Mutations in an antibody Fv modelled against a cytochrome c oxidase subunit

The target was a cytochrome c oxidase subunit from Pentapetalae, possibly a single domain of it.

Target sequence: MEDEIELKTAPADFRFPTTNQTRHCFTRYIEFHRCTTAKGEDSNDCERFAKYYRALCPGEWVDKWNEQRETGTFPGPL

Starting Fv, with the heavy (HC) and light (LC) chains each numbered sequentially: VH: EVQLQQSGAELVRPGALVKLSCKASGFSLINNLVHWVKQRPEQGLEWIGWILLINGKTIYDPRFRGKASITADTSSNTAYLQLSSLTSEDAAVYYCATEDIDIGIGMLYWGQGTTLTVSA VL: DIQMTQSPSSLFASLGGKVTITCKASQDVPILVAWFQHKPGKGPRLLIHYNSRLAPGIPSRFSGSGSGRDYSFSISNLEPEDIATYYCLQDGLESTFGGGTKLEIK

Predicted structure:
Amino acid sequence: MEDEIELKTAPADFRFPTTNQTRHCFTRYIEFHRCTTAKGEDSNDCERFAKYYRALCPGEWVDKWNEQRETGTFPGPL
Amino acid sequence: EVQLQQSGAELVRPGALVKLSCKASGFSLINNLVHWVKQRPEQGLEWIGWILLINGKTIYDPRFRGKASITADTSSNTAYLQLSSLTSEDAAVYYCATEDIDIGIGMLYWGQGTTLTVSA
Amino acid sequence: DIQMTQSPSSLFASLGGKVTITCKASQDVPILVAWFQHKPGKGPRLLIHYNSRLAPGIPSRFSGSGSGRDYSFSISNLEPEDIATYYCLQDGLESTFGGGTKLEIK
């Protein structure tokens, strides 16, 4: 499902997005994680942000960002 | 005024192919999922799939793979549903509906529906 | 694939009364559950989204609730305009409608 669109690389710096889709993808990813931080990991209030970043984002970008969050190297405002 | 305008009724032969359209006016579809839904009176509503216009990604209900193909033309603000190898079971009303990812309300706006009739 | 089993398939109610319709998912789902009204000759109309939130312009006599696999939808103070078929929708990345409930009011 996530491999329907050919996006080649994750943005190196989200402050300078290369496409409108890249900006939307990153924004929805951040919104989801901010939401779960504020409301709890098990909160159902955050699920529409998850739906949207999964629709917008290539899977490899999400995997990279998840790793970066776990290691403290994520480039976004989380 | 926000509107989804669907193409007119179709009468087609079994085995043929048809392409239905859904054009938005008053707003841009670029940040929308455009859903397609089949309605037969005794079968209820059946979700076919969606396209996200900004990236062209499509997702289908497995029951419609090989039957339905969803495409879009961002420049004309229009989404399309193509149905192939038509049979009497494809005769239905087909709806498009939009879900704006910035608003976050699923299937809020609906087209008027397109009636598809399949006859020899 | 998520299946949505909607109950009952039809029901009769009195004006001013209350009805409750249920949907059971085949597995736990997020609360991305919506409820639609469908009348002949018209497109479906969104009533409830995100399990319990009213869609714009929908009166508060419509309500939804649930979690996990079990979701409910209620209409109170029934009016003649409520004669319709009602559908639940699991509105995830892939979507699935329930089988529908035909409401008749005497």

All structures and binding outcomes described here are computational predictions, and none was measured.

The first step put glutamate in place of HC Asp102 and left predicted binding about the same. The aspartate in this CDR-H3 position had formed a salt bridge with target Arg28, whereas the longer glutamate rested against target His24. Either the new contact made up for the old one or neither counted for much. The starting design remained the current lead.

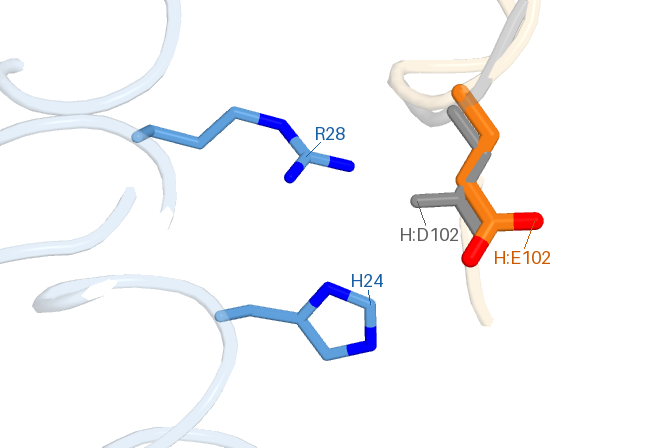
Glutamate in place of HC Asp102 near target His24 and Arg28, with the old side chain in gray, the new one in orange and target residues in blue. Throughout, dashed lines are the polar contacts of just the one model drawn; only those that persist from model to model count as bonds in the text.

Threonine in place of LC Asn51 came out level with the current lead in the prediction. Neither residue made lasting contact with the target from this CDR-L2 position. Neighbouring LC Tyr50 lost its hydrogen bonds to the backbone of target Cys46 and Glu47, apparently at little cost. The mutation was not kept.

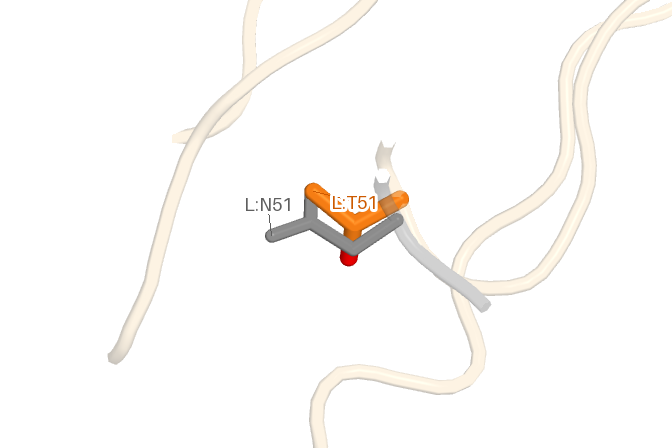
Threonine in place of LC Asn51, with no target residue near enough to be drawn.

Methionine in place of HC Glu99, together with serine in place of HC Asp102, gave a large predicted loss. In the current lead, Glu99 of CDR-H3 formed a salt bridge with target Lys51 and both hydrogen-bonded to and lay against target Tyr52, while Asp102 paired with target Arg28. The variant could not be placed reliably on the target. Removing both negative charges opposite a basic surface was a plausible cause, though their shares could not be separated.

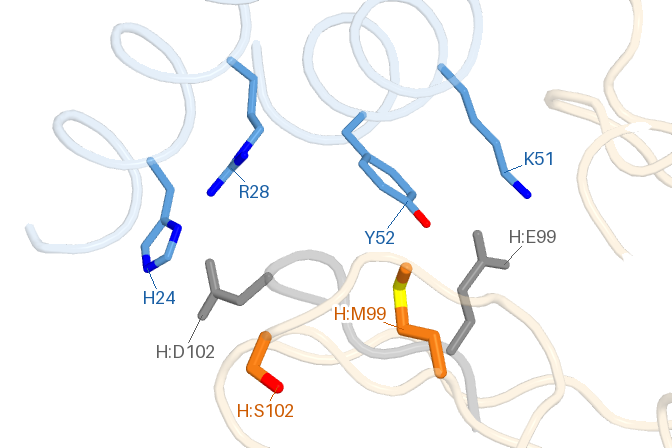
Methionine in place of HC Glu99 and serine in place of HC Asp102, overlaid on the earlier pose beside target His24, Arg28, Lys51 and Tyr52.

With phenylalanine in place of HC Leu33 and threonine in place of HC Gly106, the design was predicted to bind better. The leucine, in CDR-H1, had only grazed target Lys51, but the larger ring packed against target Tyr52 and Ala55. Position 106 in CDR-H3 had no persistent target contact before or after. Elsewhere, HC Ile54 reached target Leu56, and LC Asp91 lost a backbone hydrogen bond to target Lys51. Fuller nonpolar packing was a likely explanation, although an effect of threonine on loop shape could not be excluded. Both mutations were carried forward in the current lead.

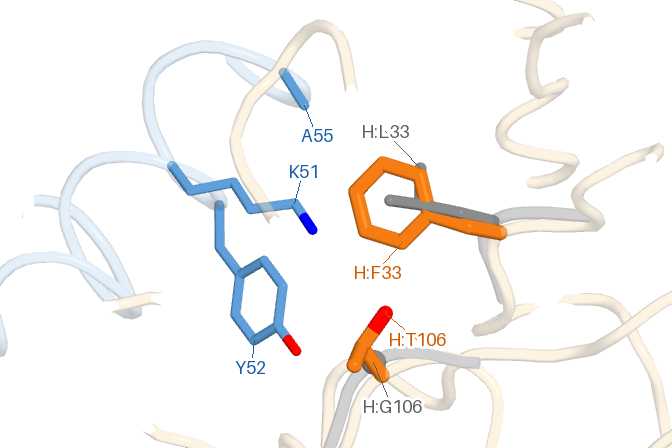
Phenylalanine in place of HC Leu33 and threonine in place of HC Gly106, with target Lys51, Tyr52 and Ala55.

The next step combined leucine in place of HC Phe33 with isoleucine in place of HC Gly104, and came out far behind in the prediction. It removed the ring that had covered target Tyr52 and Ala55 and added a branched side chain where the CDR-H3 backbone had hydrogen-bonded to target Arg48. No dependable complex emerged. Leucine had been compatible with the starting pose, which cast some suspicion on the isoleucine, but the step isolated neither mutation.

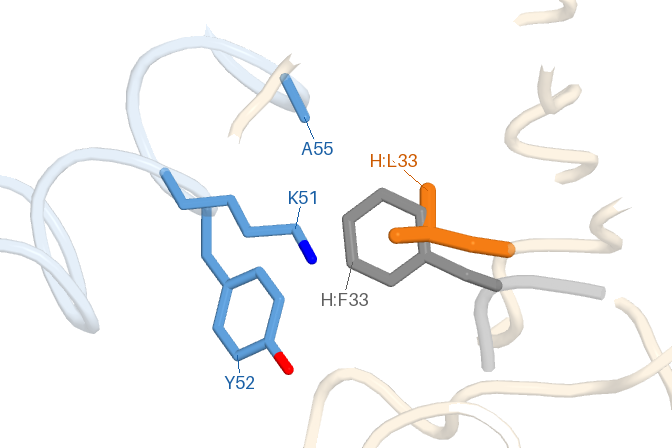
Leucine in place of HC Phe33, with target Lys51, Tyr52 and Ala55.

A design with leucine in place of HC Glu99 and proline in place of HC Asp102 was expected to be a much weaker binder. Its position on the target was too uncertain to assign contacts. Neither replacement could reproduce the salt bridges to target Lys51 and Arg28, leucine could not hydrogen-bond to target Tyr52 through its side chain, and proline may also have distorted the loop. The current lead was unchanged.

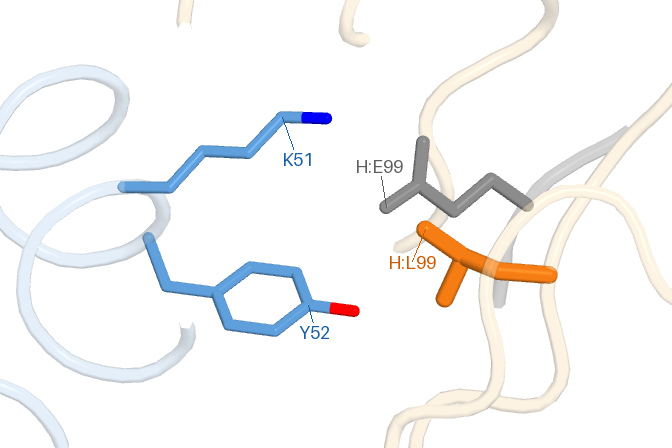
Leucine in place of HC Glu99, with target Lys51 and Tyr52.

Aspartate in place of HC Glu99, paired with valine in place of LC Ile31, was predicted to bind far worse. Each mutation preserved the chemistry of its side chain while removing one carbon. The glutamate had engaged target Lys51 and Tyr52, and the isoleucine in CDR-L1 had leaned on target Asn44. The variant had no well-defined binding mode, suggesting that reach mattered at one or both positions.

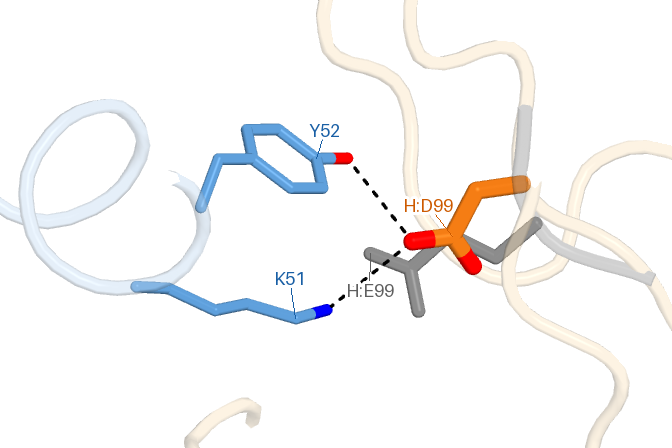
Aspartate in place of HC Glu99, with target Lys51 and Tyr52.

Arginine in place of HC Lys57 came out ahead in the prediction. From CDR-H2, the lysine had hydrogen-bonded to the backbone of target Arg54, and the arginine bonded to the backbone of both Arg54 and Ala55. Its broad guanidinium group probably suited this site because it can donate to neighbouring carbonyls at once. Contacts also shifted farther away: HC Phe33 gained packing against target Lys51 as LC Leu32 lost it, and LC Pro30 reached target Asp42. At target Asn44, LC Ile31 traded packing for a backbone hydrogen bond, and LC Tyr50 lost its hydrogen bond. This variant became the current lead.

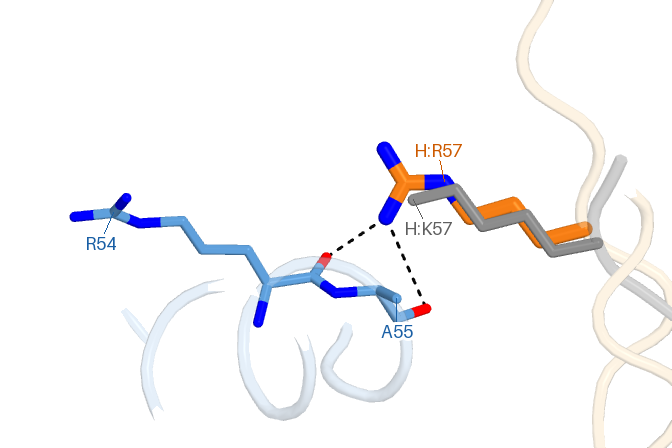
Arginine in place of HC Lys57, with target Arg54 and Ala55.

A large predicted loss followed when methionine was put in place of HC Arg57. Methionine lay against target Ala55 but had no side-chain donor for the backbone of target Arg54 and Ala55. The contacts recently gained by HC Phe33, LC Pro30 and LC Ile31 also disappeared, and a hydrogen bond from HC Asn31 to target His24 evidently did not compensate. A long side chain without hydrogen-bonding ability appeared insufficient here.

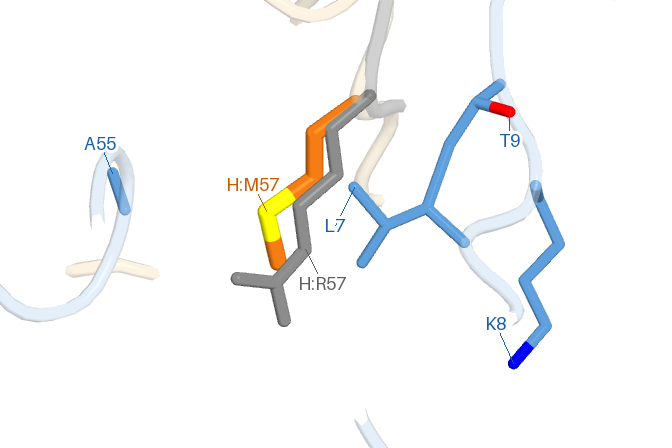
Methionine in place of HC Arg57, with the old binder overlaid on the new pose near target Leu7, Lys8, Thr9 and Ala55.

Glutamate in place of LC Asp91 made for a weaker expected binder. In the current lead, this CDR-L3 aspartate formed salt bridges with both target Arg48 and Lys51, whereas glutamate kept only the Lys51 pairing. HC Phe33 also lost contact with target Lys51, and LC Leu32 with target Asn44. The extra methylene probably moved the carboxylate away from the spot where it could serve both basic residues, and aspartate was retained.

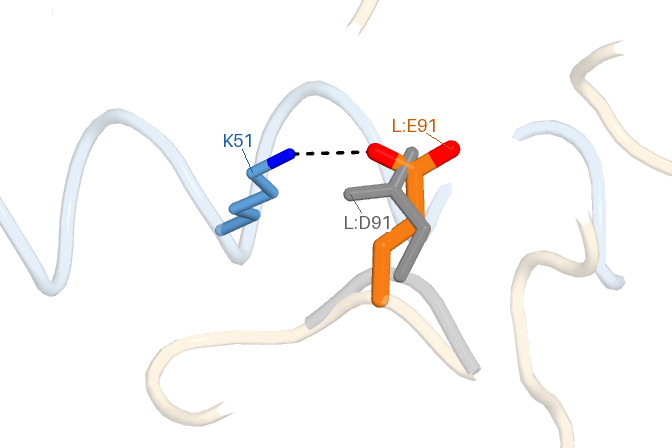
Glutamate in place of LC Asp91, with the old binder overlaid on the new pose beside target Lys51.

With glutamine in place of HC Leu52, the design fell far behind in the prediction. The CDR-H2 leucine had packed against target Ala55 and Leu56. Glutamine still touched Ala55 and added a hydrogen bond to its backbone, but no longer reached Leu56. Nearby, HC Ile54 lost target Leu56, HC Asn55 lost its hydrogen bond to target Ala55, and HC Phe33 lost target Lys51. The polar amide seemed to have broken up a hydrophobic cluster while merely replacing a neighbour's hydrogen bond.

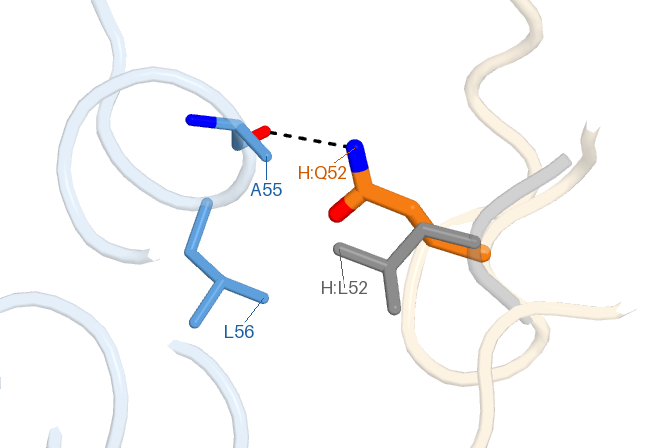
Glutamine in place of HC Leu52, with target Ala55 and Leu56.

Lysine in place of HC Arg57, combined with proline in place of HC Leu108, was predicted to bind worse. Lysine kept the hydrogen bond to the backbone of target Arg54 but only packed against target Ala55. Position 108 in CDR-H3 stayed clear of the target with either residue. The result agreed with the earlier preference for arginine, although proline may have contributed by constraining the loop. Neither mutation was adopted.

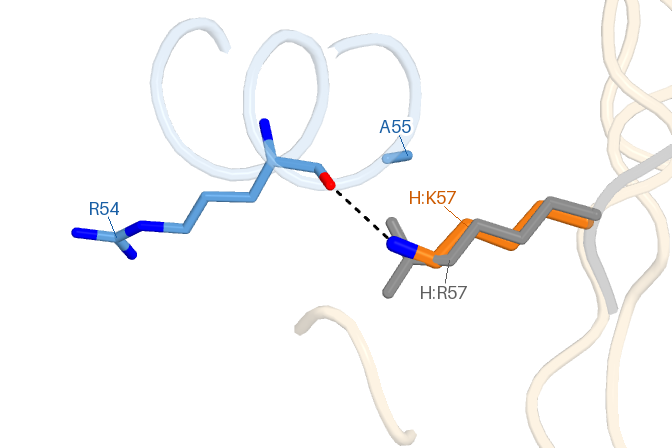
Lysine in place of HC Arg57, with target Arg54 and Ala55.

Aspartate in place of HC Glu99, this time alone, produced a large predicted loss. In the current lead, the glutamate formed salt bridges with target Arg48 as well as Lys51. Aspartate held on to Lys51 and Tyr52 but lost Arg48, and the contacts of HC Phe33 with target Lys51 and LC Leu32 with target Asn44 were also lost. Charge alone therefore seemed inadequate, and the shortening could have accounted for much of the earlier result with the LC valine.

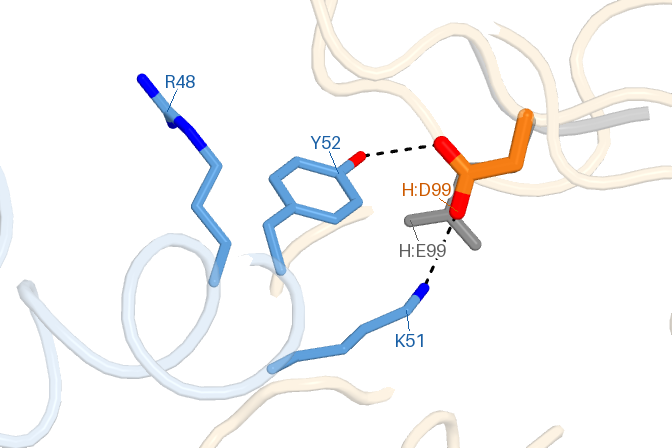
Aspartate in place of HC Glu99, with target Arg48, Lys51 and Tyr52.

Glutamate in place of HC Gly104 came out behind in the prediction. It formed a salt bridge with target Arg28 and lay against target Tyr52, but the glycine's backbone hydrogen bond to target Arg48 was gone. So was packing by HC Phe33, HC Ile54 and LC Pro30 against target Lys51, Leu56 and Asp42, respectively. Making room for a side chain may have disturbed the wider fit, a reading also compatible with the earlier isoleucine variant.

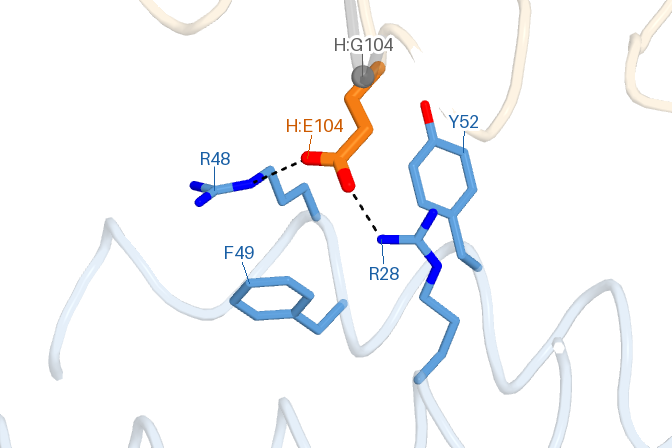
Glutamate in place of HC Gly104, with target Arg28, Arg48, Phe49 and Tyr52.

The design carrying glutamate in place of HC Ile101 was expected to be a far weaker binder. The CDR-H3 isoleucine had packed against target His24 and Tyr52 while its backbone hydrogen-bonded to target Arg28. Modelling found no convincing placement for the variant. Despite the nearby arginine, this position probably needed a nonpolar group against the rings, where a carboxylate would be costly to strip of water.

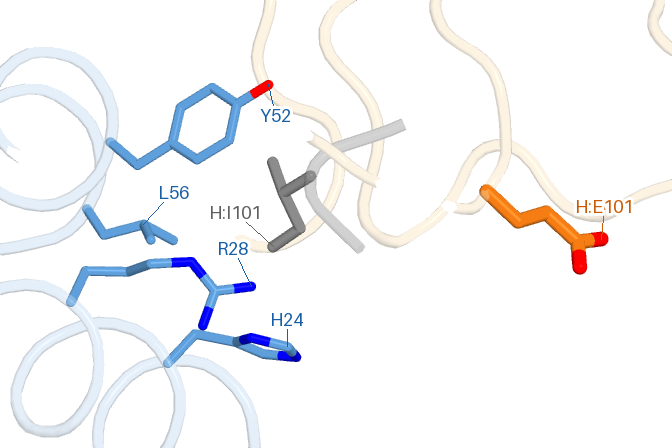
Glutamate in place of HC Ile101, overlaid on the earlier pose with target His24, Arg28, Tyr52 and Leu56.

Tyrosine in place of LC Asp91 was predicted to bind much worse. The salt bridges to target Arg48 and Lys51 gave way to a glancing contact with Lys51, and surrounding contacts rearranged, with HC Phe33 losing target Lys51 and LC Pro30 losing target Asp42. Glutamate had kept part of the ionic pairing and had cost less, so this position appeared to need negative charge and to prefer it on a short side chain.

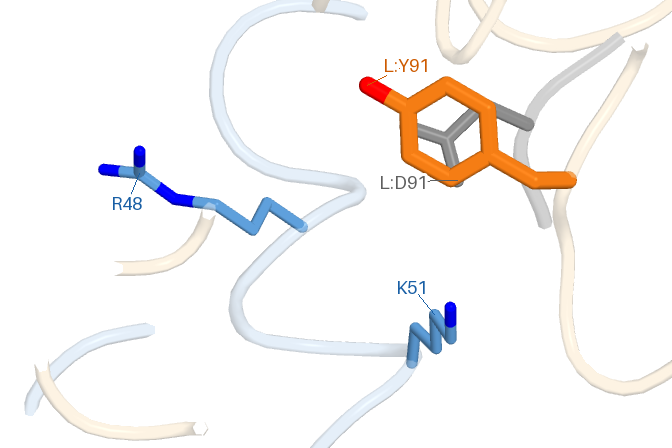
Tyrosine in place of LC Asp91, with target Arg48 and Lys51.

The best design overall carried phenylalanine in place of HC Leu33, arginine in place of HC Lys57 and threonine in place of HC Gly106. It came out far ahead of the starting design in the prediction, with moderate confidence in its modelled interface.

Final sequence: VH: EVQLQQSGAELVRPGALVKLSCKASGFSLINNFVHWVKQRPEQGLEWIGWILLINGRTIYDPRFRGKASITADTSSNTAYLQLSSLTSEDAAVYYCATEDIDIGITMLYWGQGTTLTVSA VL: DIQMTQSPSSLFASLGGKVTITCKASQDVPILVAWFQHKPGKGPRLLIHYNSRLAPGIPSRFSGSGSGRDYSFSISNLEPEDIATYYCLQDGLESTFGGGTKLEIK

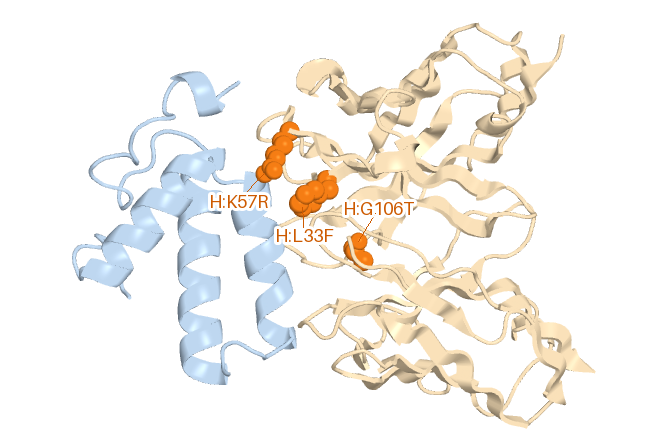
The final complex, with the target in pale blue, the binder in pale orange and the side chains that differ from the start as orange spheres.

The predictions favored a binder that met target Arg48 and Lys51 with carboxylates of the right length, glutamate at HC 99 and aspartate at LC 91. They favored nonpolar packing over target Tyr52, Ala55 and Leu56, supplied by HC Leu52, HC Ile101 and HC Phe33, although the phenylalanine was only introduced together with HC Thr106. At HC 57 they preferred arginine, which hydrogen-bonded to the backbone of target Arg54 and Ala55, and at HC 104 they preferred glycine, whose backbone met target Arg48. Conservative mutations at HC 102 and LC 51 made little predicted difference. The changes to avoid were resizing or removing the central acidic side chains, placing polar groups in the hydrophobic contacts, removing the hydrogen-bond donor at HC 57 and adding bulk at HC 104.